# Designing a minibinder against a rust fungus integrase-domain protein

The target is an integrase catalytic domain-containing protein from Austropuccinia psidii MF-1, possibly just one domain of it.

Target sequence: MNDEWLCQSCSLAKSKHSPLRTESSQIVNAPGNVVVMDLMGPFPVSMDKKMYALLVQDHHSSLTTFYPLKAKSEAAGFIIEWINKFNNLTNYTVRRLQSDNGGEFSSQRLKEYLDSKGIIHEWTIPYEHHQARKIERTNRMIAEAARSMLVDSLLSVELWPYAFRQAVWVFNRVLHGTSILTPYQQVTGRTPDLTPLKVFG

Starting binder, 75 residues: MSKEEEVELELAELNKKYQKKVRELIQKFNEVMEKIKKEGKLSKKGKQALENVFKQPEKADKEYVRKSREINAKL

In silico complex, binder last:
């Protein structure tokens, strides 16, 4: 029986987030300047044998990308893929990458890649607490939305990666906070404000 | 009209078309999930339907980015 993820998601969804209003004048002045990573799991094993969720977030825009992983060691490859896509598909370039000092973020492969691109890797949970709180808040929102999708539809938890993919896709295309642009709009070009979208129907 | 104003109008029209497509794709995803719910399990057909639903968002996103870049390049 593998209900631990569902119970954990309920607990995370009910946890009180600090009411701390983080000062928004910190130096995060364009997409790509600060990119934050977090890894969640283990989750129940999916249909495609995935157990972890890697989330990568551009701090300025809140643009979030999800990678389901079989093992934590896969994180480096997907982070490199993400950086290459971001730099190639947007008008922006990644400058700083922030993570905790977990082993999945400490690989030599990742270090060499970041050095070759001049990207600063900051080991930042102690250093950049409010930026880490934003991705944690996003992770809770995504996990809660995905869990609600599966539970309300009586779907197998083995489908959790599909629920996450949908939740992240929608997250990037709705407005958050006081922003007049969605996360997706902020990184893909100048566009008018998007009409709010229904989340999960 | 200035070149900047012309570009902004083109981006607004692109965004309207994109948002309509986004709403359609969300609806398609919900329809697939409802069919899976009615079956009570994930069949091979259901799995293929889910994968097909996710291919359309990727295509729409790539087209939006490509067109947005072309329009912005006029500046």
């Amino acid at each position: 029986m593998n209900d631990e993820w569902l119970c954990q998601s309920c607990s995370l969804a009910k946890s009180k987030h600090s009411p701390l209003r983080t000062e928004s004048s910190q130096i995060v002045n364009a997409p790509g300047n600060v990119v934050v990573m977090d890894l969640m799991g283990p989750f129940p094993v999916s249909m495609d044998k995935k157990m972890y969720a890697l989330l990568v977030q551009d701090h300025h825009s809140s643009l979030t990308t999800f990678y389901p992983l079989k093992a934590k060691s896969e994180a480096a490859g997907f982070i490199i893929e993400w950086i290459n896509k971001f730099n190639n598909l947007t008008n922006y370039t990644v400058r700083r990458l922030q993570s905790d000092n977990g082993g999945e973020f400490s690989s030599q492969r990742l270090k060499e890649y970041l050095d070759s691109k001049g990207i600063i890797h900051e080991w930042t949970i102690p250093y950049e607490h409010h930026q880490a709180r934003k991705i944690e808040r996003t992770n809770r929102m995504i996990a809660e939305a995905a869990r609600s999708m599966l539970v309300d539809s009586l779907l197998s938890v083995e489908l959790w990666p599909y629920a996450f993919r949908q939740a992240v896709w929608v997250f990037n295309r709705v407005l958050h906070g006081t922003s007049i642009l969605t996360p997706y709009q902020q990184v893909t070009g100048r566009t008018p404000d998007l009409t709010p979208l229904k989340v999960f129907g | 009209m200035s070149k900047e104003e012309e570009v902004e109008l083109e981006l607004a029209e692109l965004n309207k078309k994109y948002q309509k497509k986004v709403r359609e794709l969300i609806q398609k995803f919900n329809e697939v999930m409802e069919k899976i719910k009615k079956e009570g399990k994930l069949s091979k057909k259901g799995k293929q339907a889910l994968e097909n639903v996710f291919k359309q968002p990727e295509k729409a996103d790539k087209e939006y980015v490509r067109k947005s870049r072309e329009i912005n390049a006029k500046l």

The target site is mostly helical. It mixes hydrophobic and aromatic residues (Met149, Leu159, Tyr162, Trp169, Val170, Tyr184) with polar Gln166 and positively charged Arg165, Arg173 and Arg190. The binder lays two helices across it.

All structures and outcomes here are computed predictions, not laboratory measurements. Each step makes replacements in the baseline, the best binder so far, and they carry forward only if predicted binding improves.

## Step 1: Y18H and K47N

Binder Tyr18 hydrogen-bonds to target Arg173 and rests against it and Tyr184; binder Lys47 forms a salt bridge with target Asp48. Predicted binding after both replacements is about unchanged. His18 keeps the packing, while the hydrogen bond and salt bridge go. New hydrogen bonds from binder Gln19 and Ser68 to the target backbone may compensate.

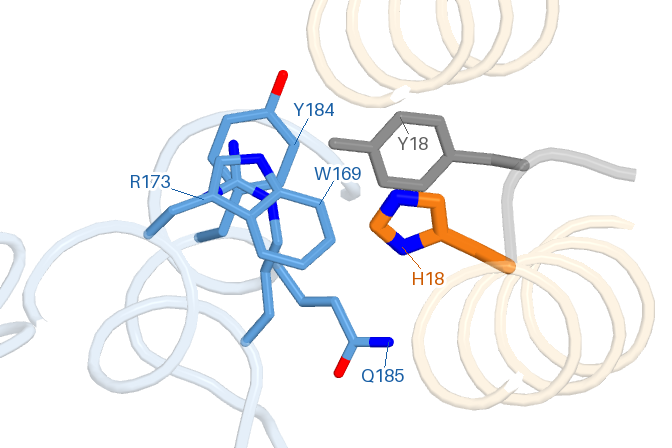
Y18H near target Arg173 and Tyr184, with the old side chain gray, the new one orange and target residues blue. These views use one predicted model apiece and draw its polar contacts as dashes; the description keeps to bonds found in a majority of the models.

## Step 2: N30I and F54P

Binder Asn30 has no stable contact, while Phe54 lies against target Tyr162, Arg165 and Gln166. The variant's modelled affinity roughly matches the baseline's. The binder shifts, Ile30 stays unengaged, and Pro54 touches only Arg165. The contacts do not explain why a helical proline is tolerated.

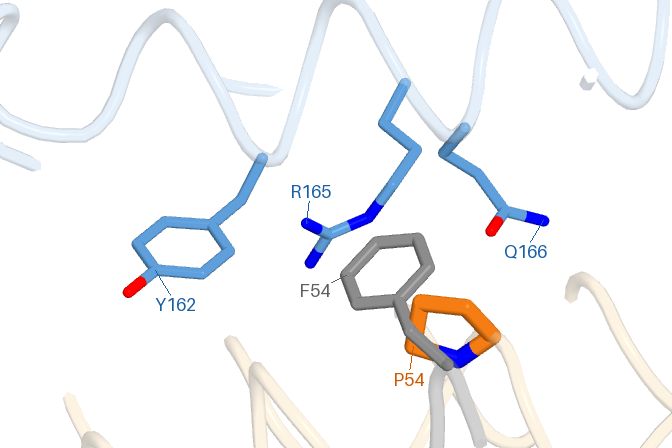
F54P beside target Tyr162, Arg165 and Gln166.

## Step 3: A12K

Binder Ala12 touches target Pro192. The model suggests that A12K has little effect on binding. Lys12 finds no lasting partner, so the original contact probably contributes little.

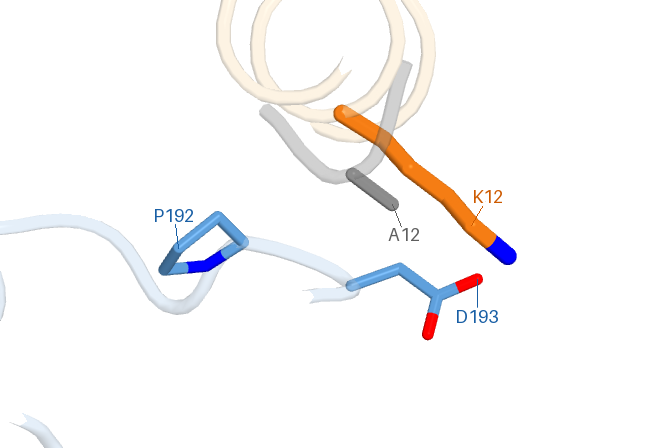
A12K near target Pro192 and Asp193.

## Step 4: E8F and M33F

Binder Glu8 pairs with target Arg190, and Met33 meets target Leu155. Expected binding after these replacements stays about level. In a shifted pose, Phe8 reaches target Leu194 and Phe33 retains Leu155. New hydrophobic packing may offset the lost salt bridge.

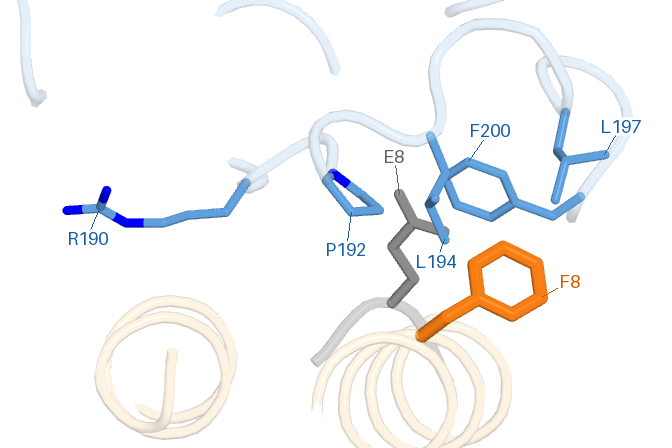
E8F with target Arg190, Pro192 and Leu194.

## Step 5: I26F and D61V

Binder Ile26 sits against target Trp169 and Val170. Binder Asp61 hydrogen-bonds to target Trp169 and Tyr184 and forms a salt bridge with Arg173. Predicted affinity decreases relative to the baseline. The variant cannot be placed reliably; added bulk at 26 or lost polar bonds at 61 could be responsible.

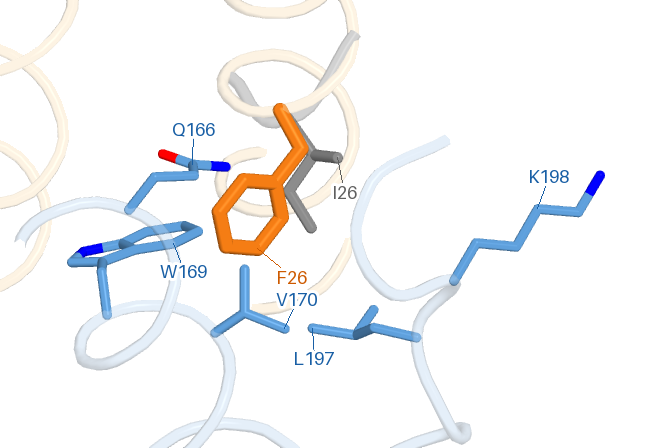
I26F laid onto the earlier pose, near target Gln166, Trp169 and Val170.

## Step 6: Y18A and I26N

Binder Tyr18 contacts target Arg173 and Tyr184, and Ile26 contacts target Trp169 and Val170. According to the model, the pair likely enhances binding greatly, and it becomes the baseline.

The pose shifts and Ala18 loses contact. Asn26 hydrogen-bonds to target Gln166 while still touching Val170, and binder Lys37 gains a hydrogen bond to the backbone of target Met149. Giving Gln166 an amide partner plausibly helps, though neither replacement is tested alone.

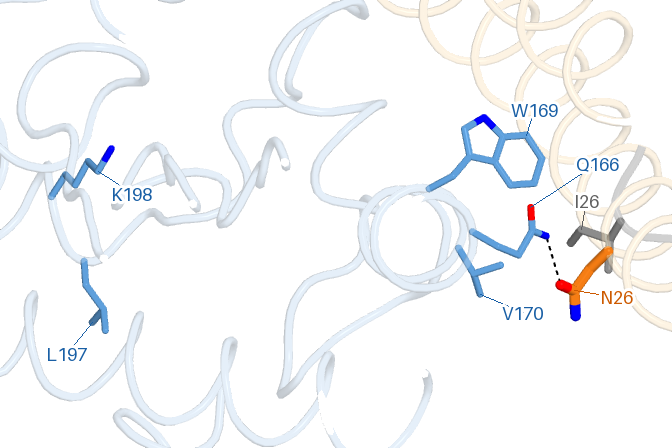
I26N beside target Gln166, Trp169 and Val170.

## Step 7: D61A

Binder Asp61 links target Trp169, Arg173 and Tyr184. Predicted binding after D61A is sharply reduced, and no dependable pose emerges. This single replacement points to the carboxylate, which can both accept tryptophan's hydrogen bond and balance arginine's charge.

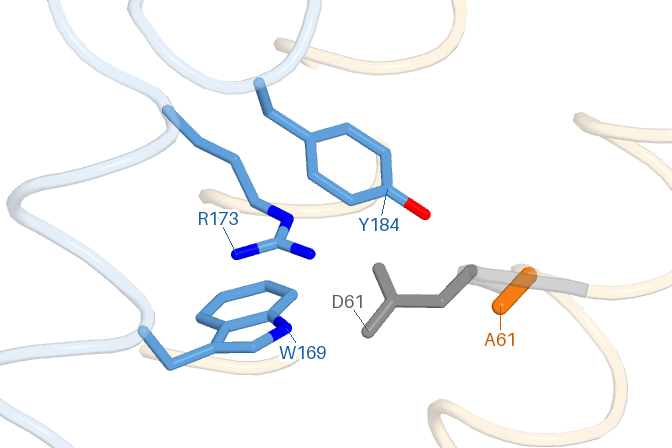
D61A laid onto the earlier pose, with target Trp169, Arg173 and Tyr184.

## Step 8: F29E and K47E

Binder Phe29 leans on target Gln166, and Lys47 pairs with target Asp48. Computed affinity falls far below the baseline's, and the binder's placement is uncertain. Glu29 may put a charge where a ring fits better, and Glu47 may repel Asp48.

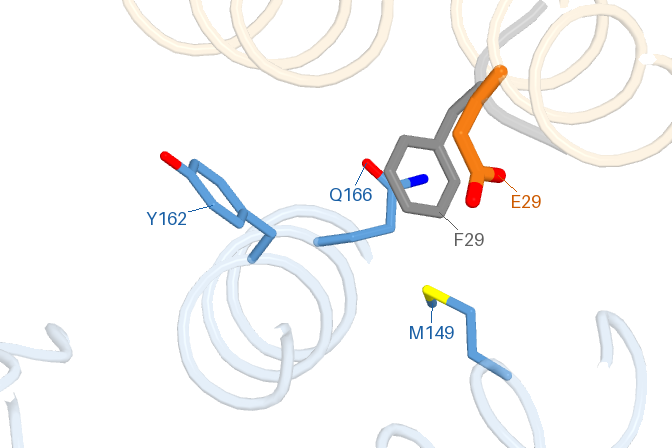
F29E near target Met149, Tyr162 and Gln166.

## Step 9: F29P and E58D

Binder Phe29 contacts target Gln166, while Glu58 only grazes target Arg165. The model indicates that these replacements likely diminish binding severely. It offers no reliable pose. Proline removes the ring and may distort the first helix, although Asp58 could contribute.

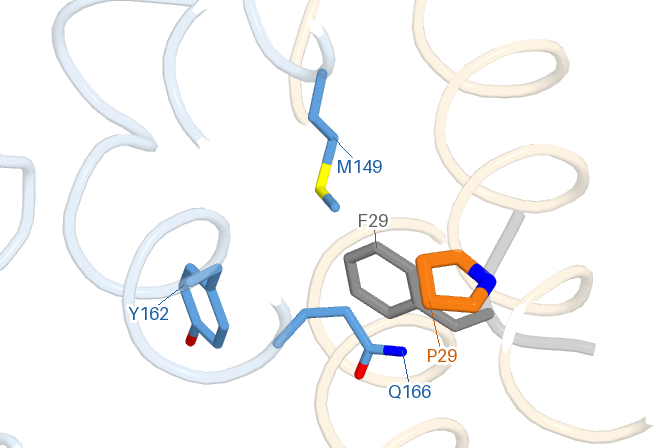
F29P near target Met149, Tyr162 and Gln166.

## Step 10: K47S and V65T

Binder Lys47 pairs with target Asp48, and Val65 rests on target Thr188. Modelled binding after the replacements is reduced. Ser47 has no regular partner, and Thr65 hydrogen-bonds to target Tyr184 instead. That bond apparently fails to repay the lost packing and salt bridge.

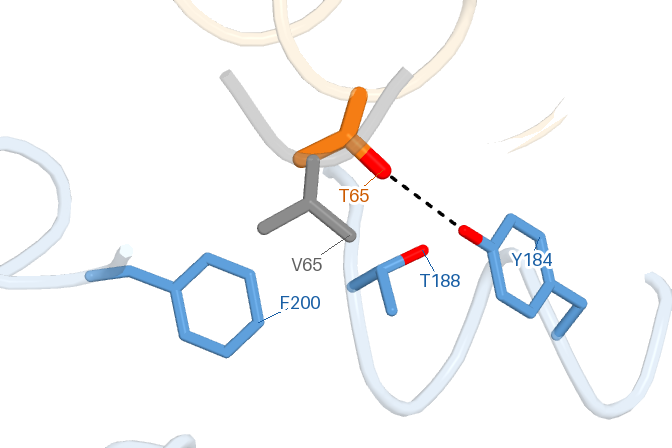
V65T beside target Tyr184 and Thr188.

## Step 11: E8A and N26I

Binder Glu8 pairs with target Arg190, and Asn26 bonds to target Gln166 and touches Val170. Predicted affinity drops steeply relative to the baseline. The binder moves, with Ala8 against target Leu194 and Ile26 against Val170. Both polar links vanish, as does binder Lys37's bond to the target backbone. This fits a role for Asn26 without isolating it.

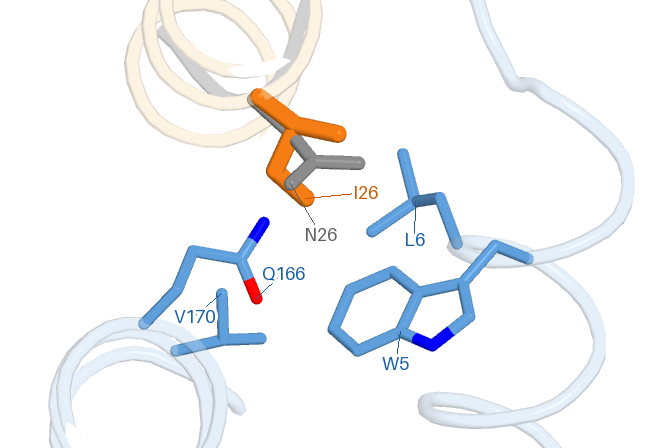
N26I near target Gln166 and Val170, with the old binder laid onto the new pose.

## Step 12: D61V and N72W

Binder Asp61 engages target Trp169, Arg173 and Tyr184, while Asn72 touches target Arg190. By the model's account, the pair likely weakens binding. In an altered pose, Val61 meets target Tyr184 and Leu197, and Trp72 meets target Leu181 and Arg190. Extra packing seems a poor substitute for aspartate's polar bonds.

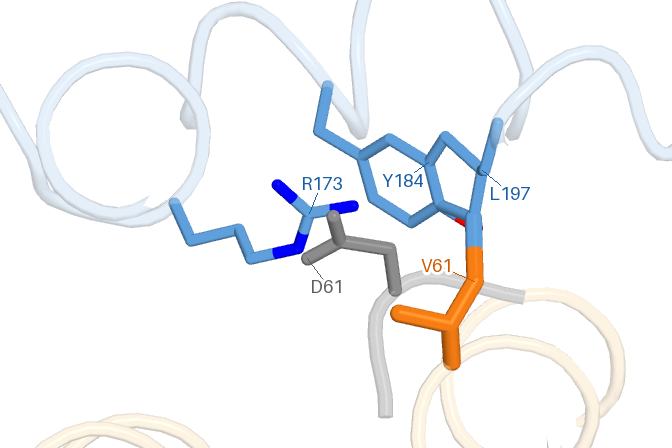
D61V near target Arg173, Tyr184 and Leu197, with the old binder laid onto the new pose.

## Step 13: N15L and K47A

Binder Asn15 lies against target Gln185, and Lys47 pairs with target Asp48. Expected binding after these replacements is greatly reduced. Leu15 scarcely reaches Gln185, and Ala47 loses contact. Losing that salt bridge is tolerated in step 1, so position 15 may matter more, though the baselines differ.

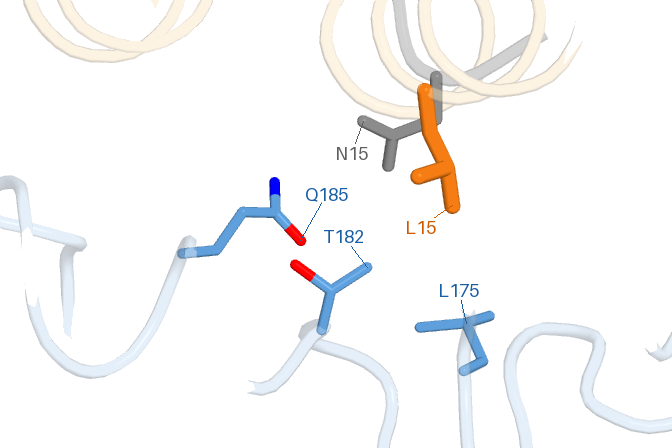
N15L near target Thr182 and Gln185, with the old binder laid onto the new pose.

## Step 14: E8D and A18F

Binder Glu8 pairs with target Arg190, while Ala18 has no consistent contact. Predicted affinity increases, making this variant the baseline. Asp8 keeps the salt bridge and adds target Pro192, Phe18 settles against target Arg173 and Tyr184, and binder Gln19 bonds to Arg173's backbone. Restored aromatic packing may help, but so may the shorter acid.

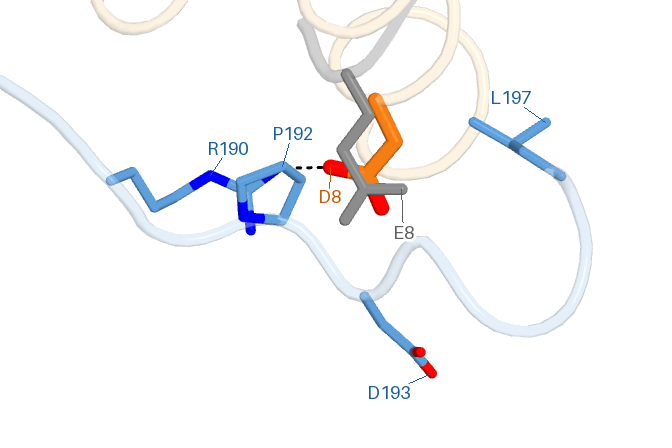
E8D beside target Arg190 and Pro192.

## Step 15: Q19N and M33I

Binder Gln19 bonds to the backbone of target Arg173, and Met33 touches target Leu159. The model suggests that the pair has little effect on binding. Both new side chains only skim the target. Compensation may come from binder Asn15 bonding to target Gln185 and binder Phe29 meeting target Tyr162.

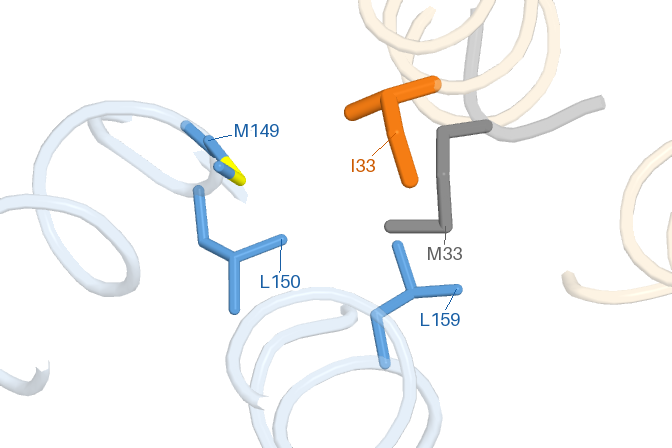
M33I near target Met149, Leu150 and Leu159.

## Step 16: E4R and V22M

Binder Glu4 brushes target Arg190, and Val22 nestles against target Trp169 and Arg173. Computed binding after these replacements is much reduced. Arg4 makes no stable contact and Met22 keeps both partners, but binder Asn26, Lys37 and Asn72 each lose a contact. The longer methionine may disturb the fit, or Arg4 may repel Arg190.

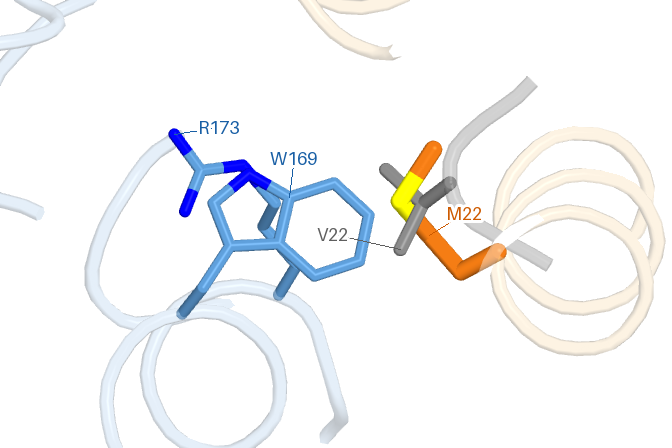
V22M beside target Trp169 and Arg173.

## Step 17: P57Q

Binder Pro57, in the second helix, rests on target Trp169. Modelled affinity rises with P57Q, which joins the baseline. Gln57 keeps that packing and hydrogen-bonds to target Gln166. The added bond is a likely reason, and removing proline may also steady the helix.

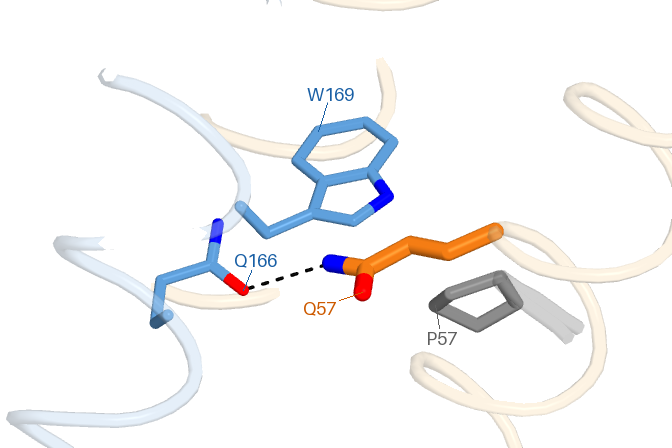
P57Q beside target Gln166 and Trp169.

## Step 18: L50N and D61A

Binder Leu50 contacts target Tyr162, and Asp61 engages target Trp169, Arg173 and Tyr184. From what the model says, the pair likely diminishes binding sharply. No trustworthy pose results. Given step 7, losing Asp61 could suffice, leaving the effect of L50N unresolved.

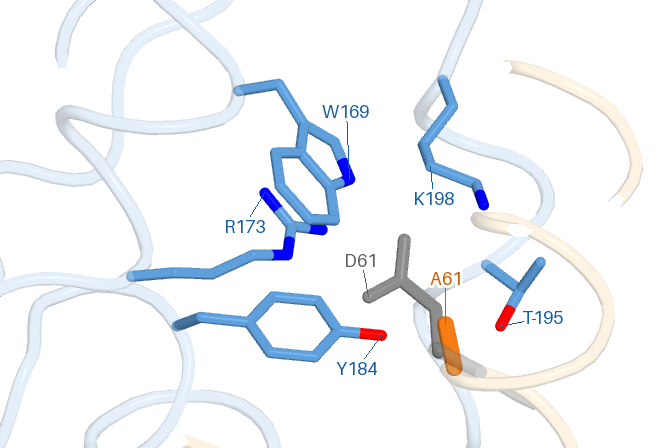
D61A laid onto the earlier pose, near target Trp169, Arg173 and Tyr184.

## The resulting design

Best design overall: MSKEEEVDLELAELNKKFQKKVRELNQKFNEVMEKIKKEGKLSKKGKQALENVFKQQEKADKEYVRKSREINAKL

It carries E8D, Y18F, I26N and P57Q. It is predicted to bind far better than the start, with a confidently modelled interface.

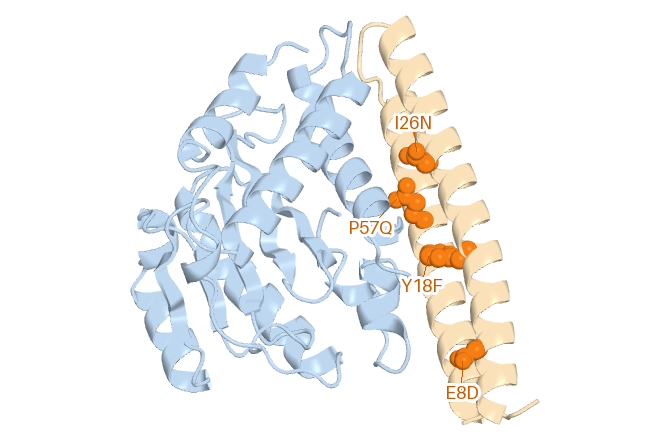
The whole final complex, with the target pale blue, the binder pale orange and side chains that differ from the start as orange spheres.

## What the predictions favor

The predictions favor precise polar partners amid hydrophobic packing. The clearest, each tested singly, are binder Asp61, facing target Trp169 and Arg173, and binder Gln57, bonding to target Gln166. Binder Asn26 also bonds to Gln166, with support from paired replacements only.

Around these, the best binder has a ring at 18 against target Arg173 and Tyr184, compact Val22 against target Trp169, and Phe29 against target Met149 and Gln166. It also keeps an amide at 15 for target Gln185 and valine at 65 for target Thr188. These preferences are less certain, because their replacements come in pairs. Binder positions 12, 30 and 33 appear tolerant.

The predictions argue against making position 61 nonpolar. More tentatively, they disfavor hydrophobic residues at 15 or 26, a longer side chain at 22, glutamate or proline at 29, and like charges near target Asp48 or Arg190.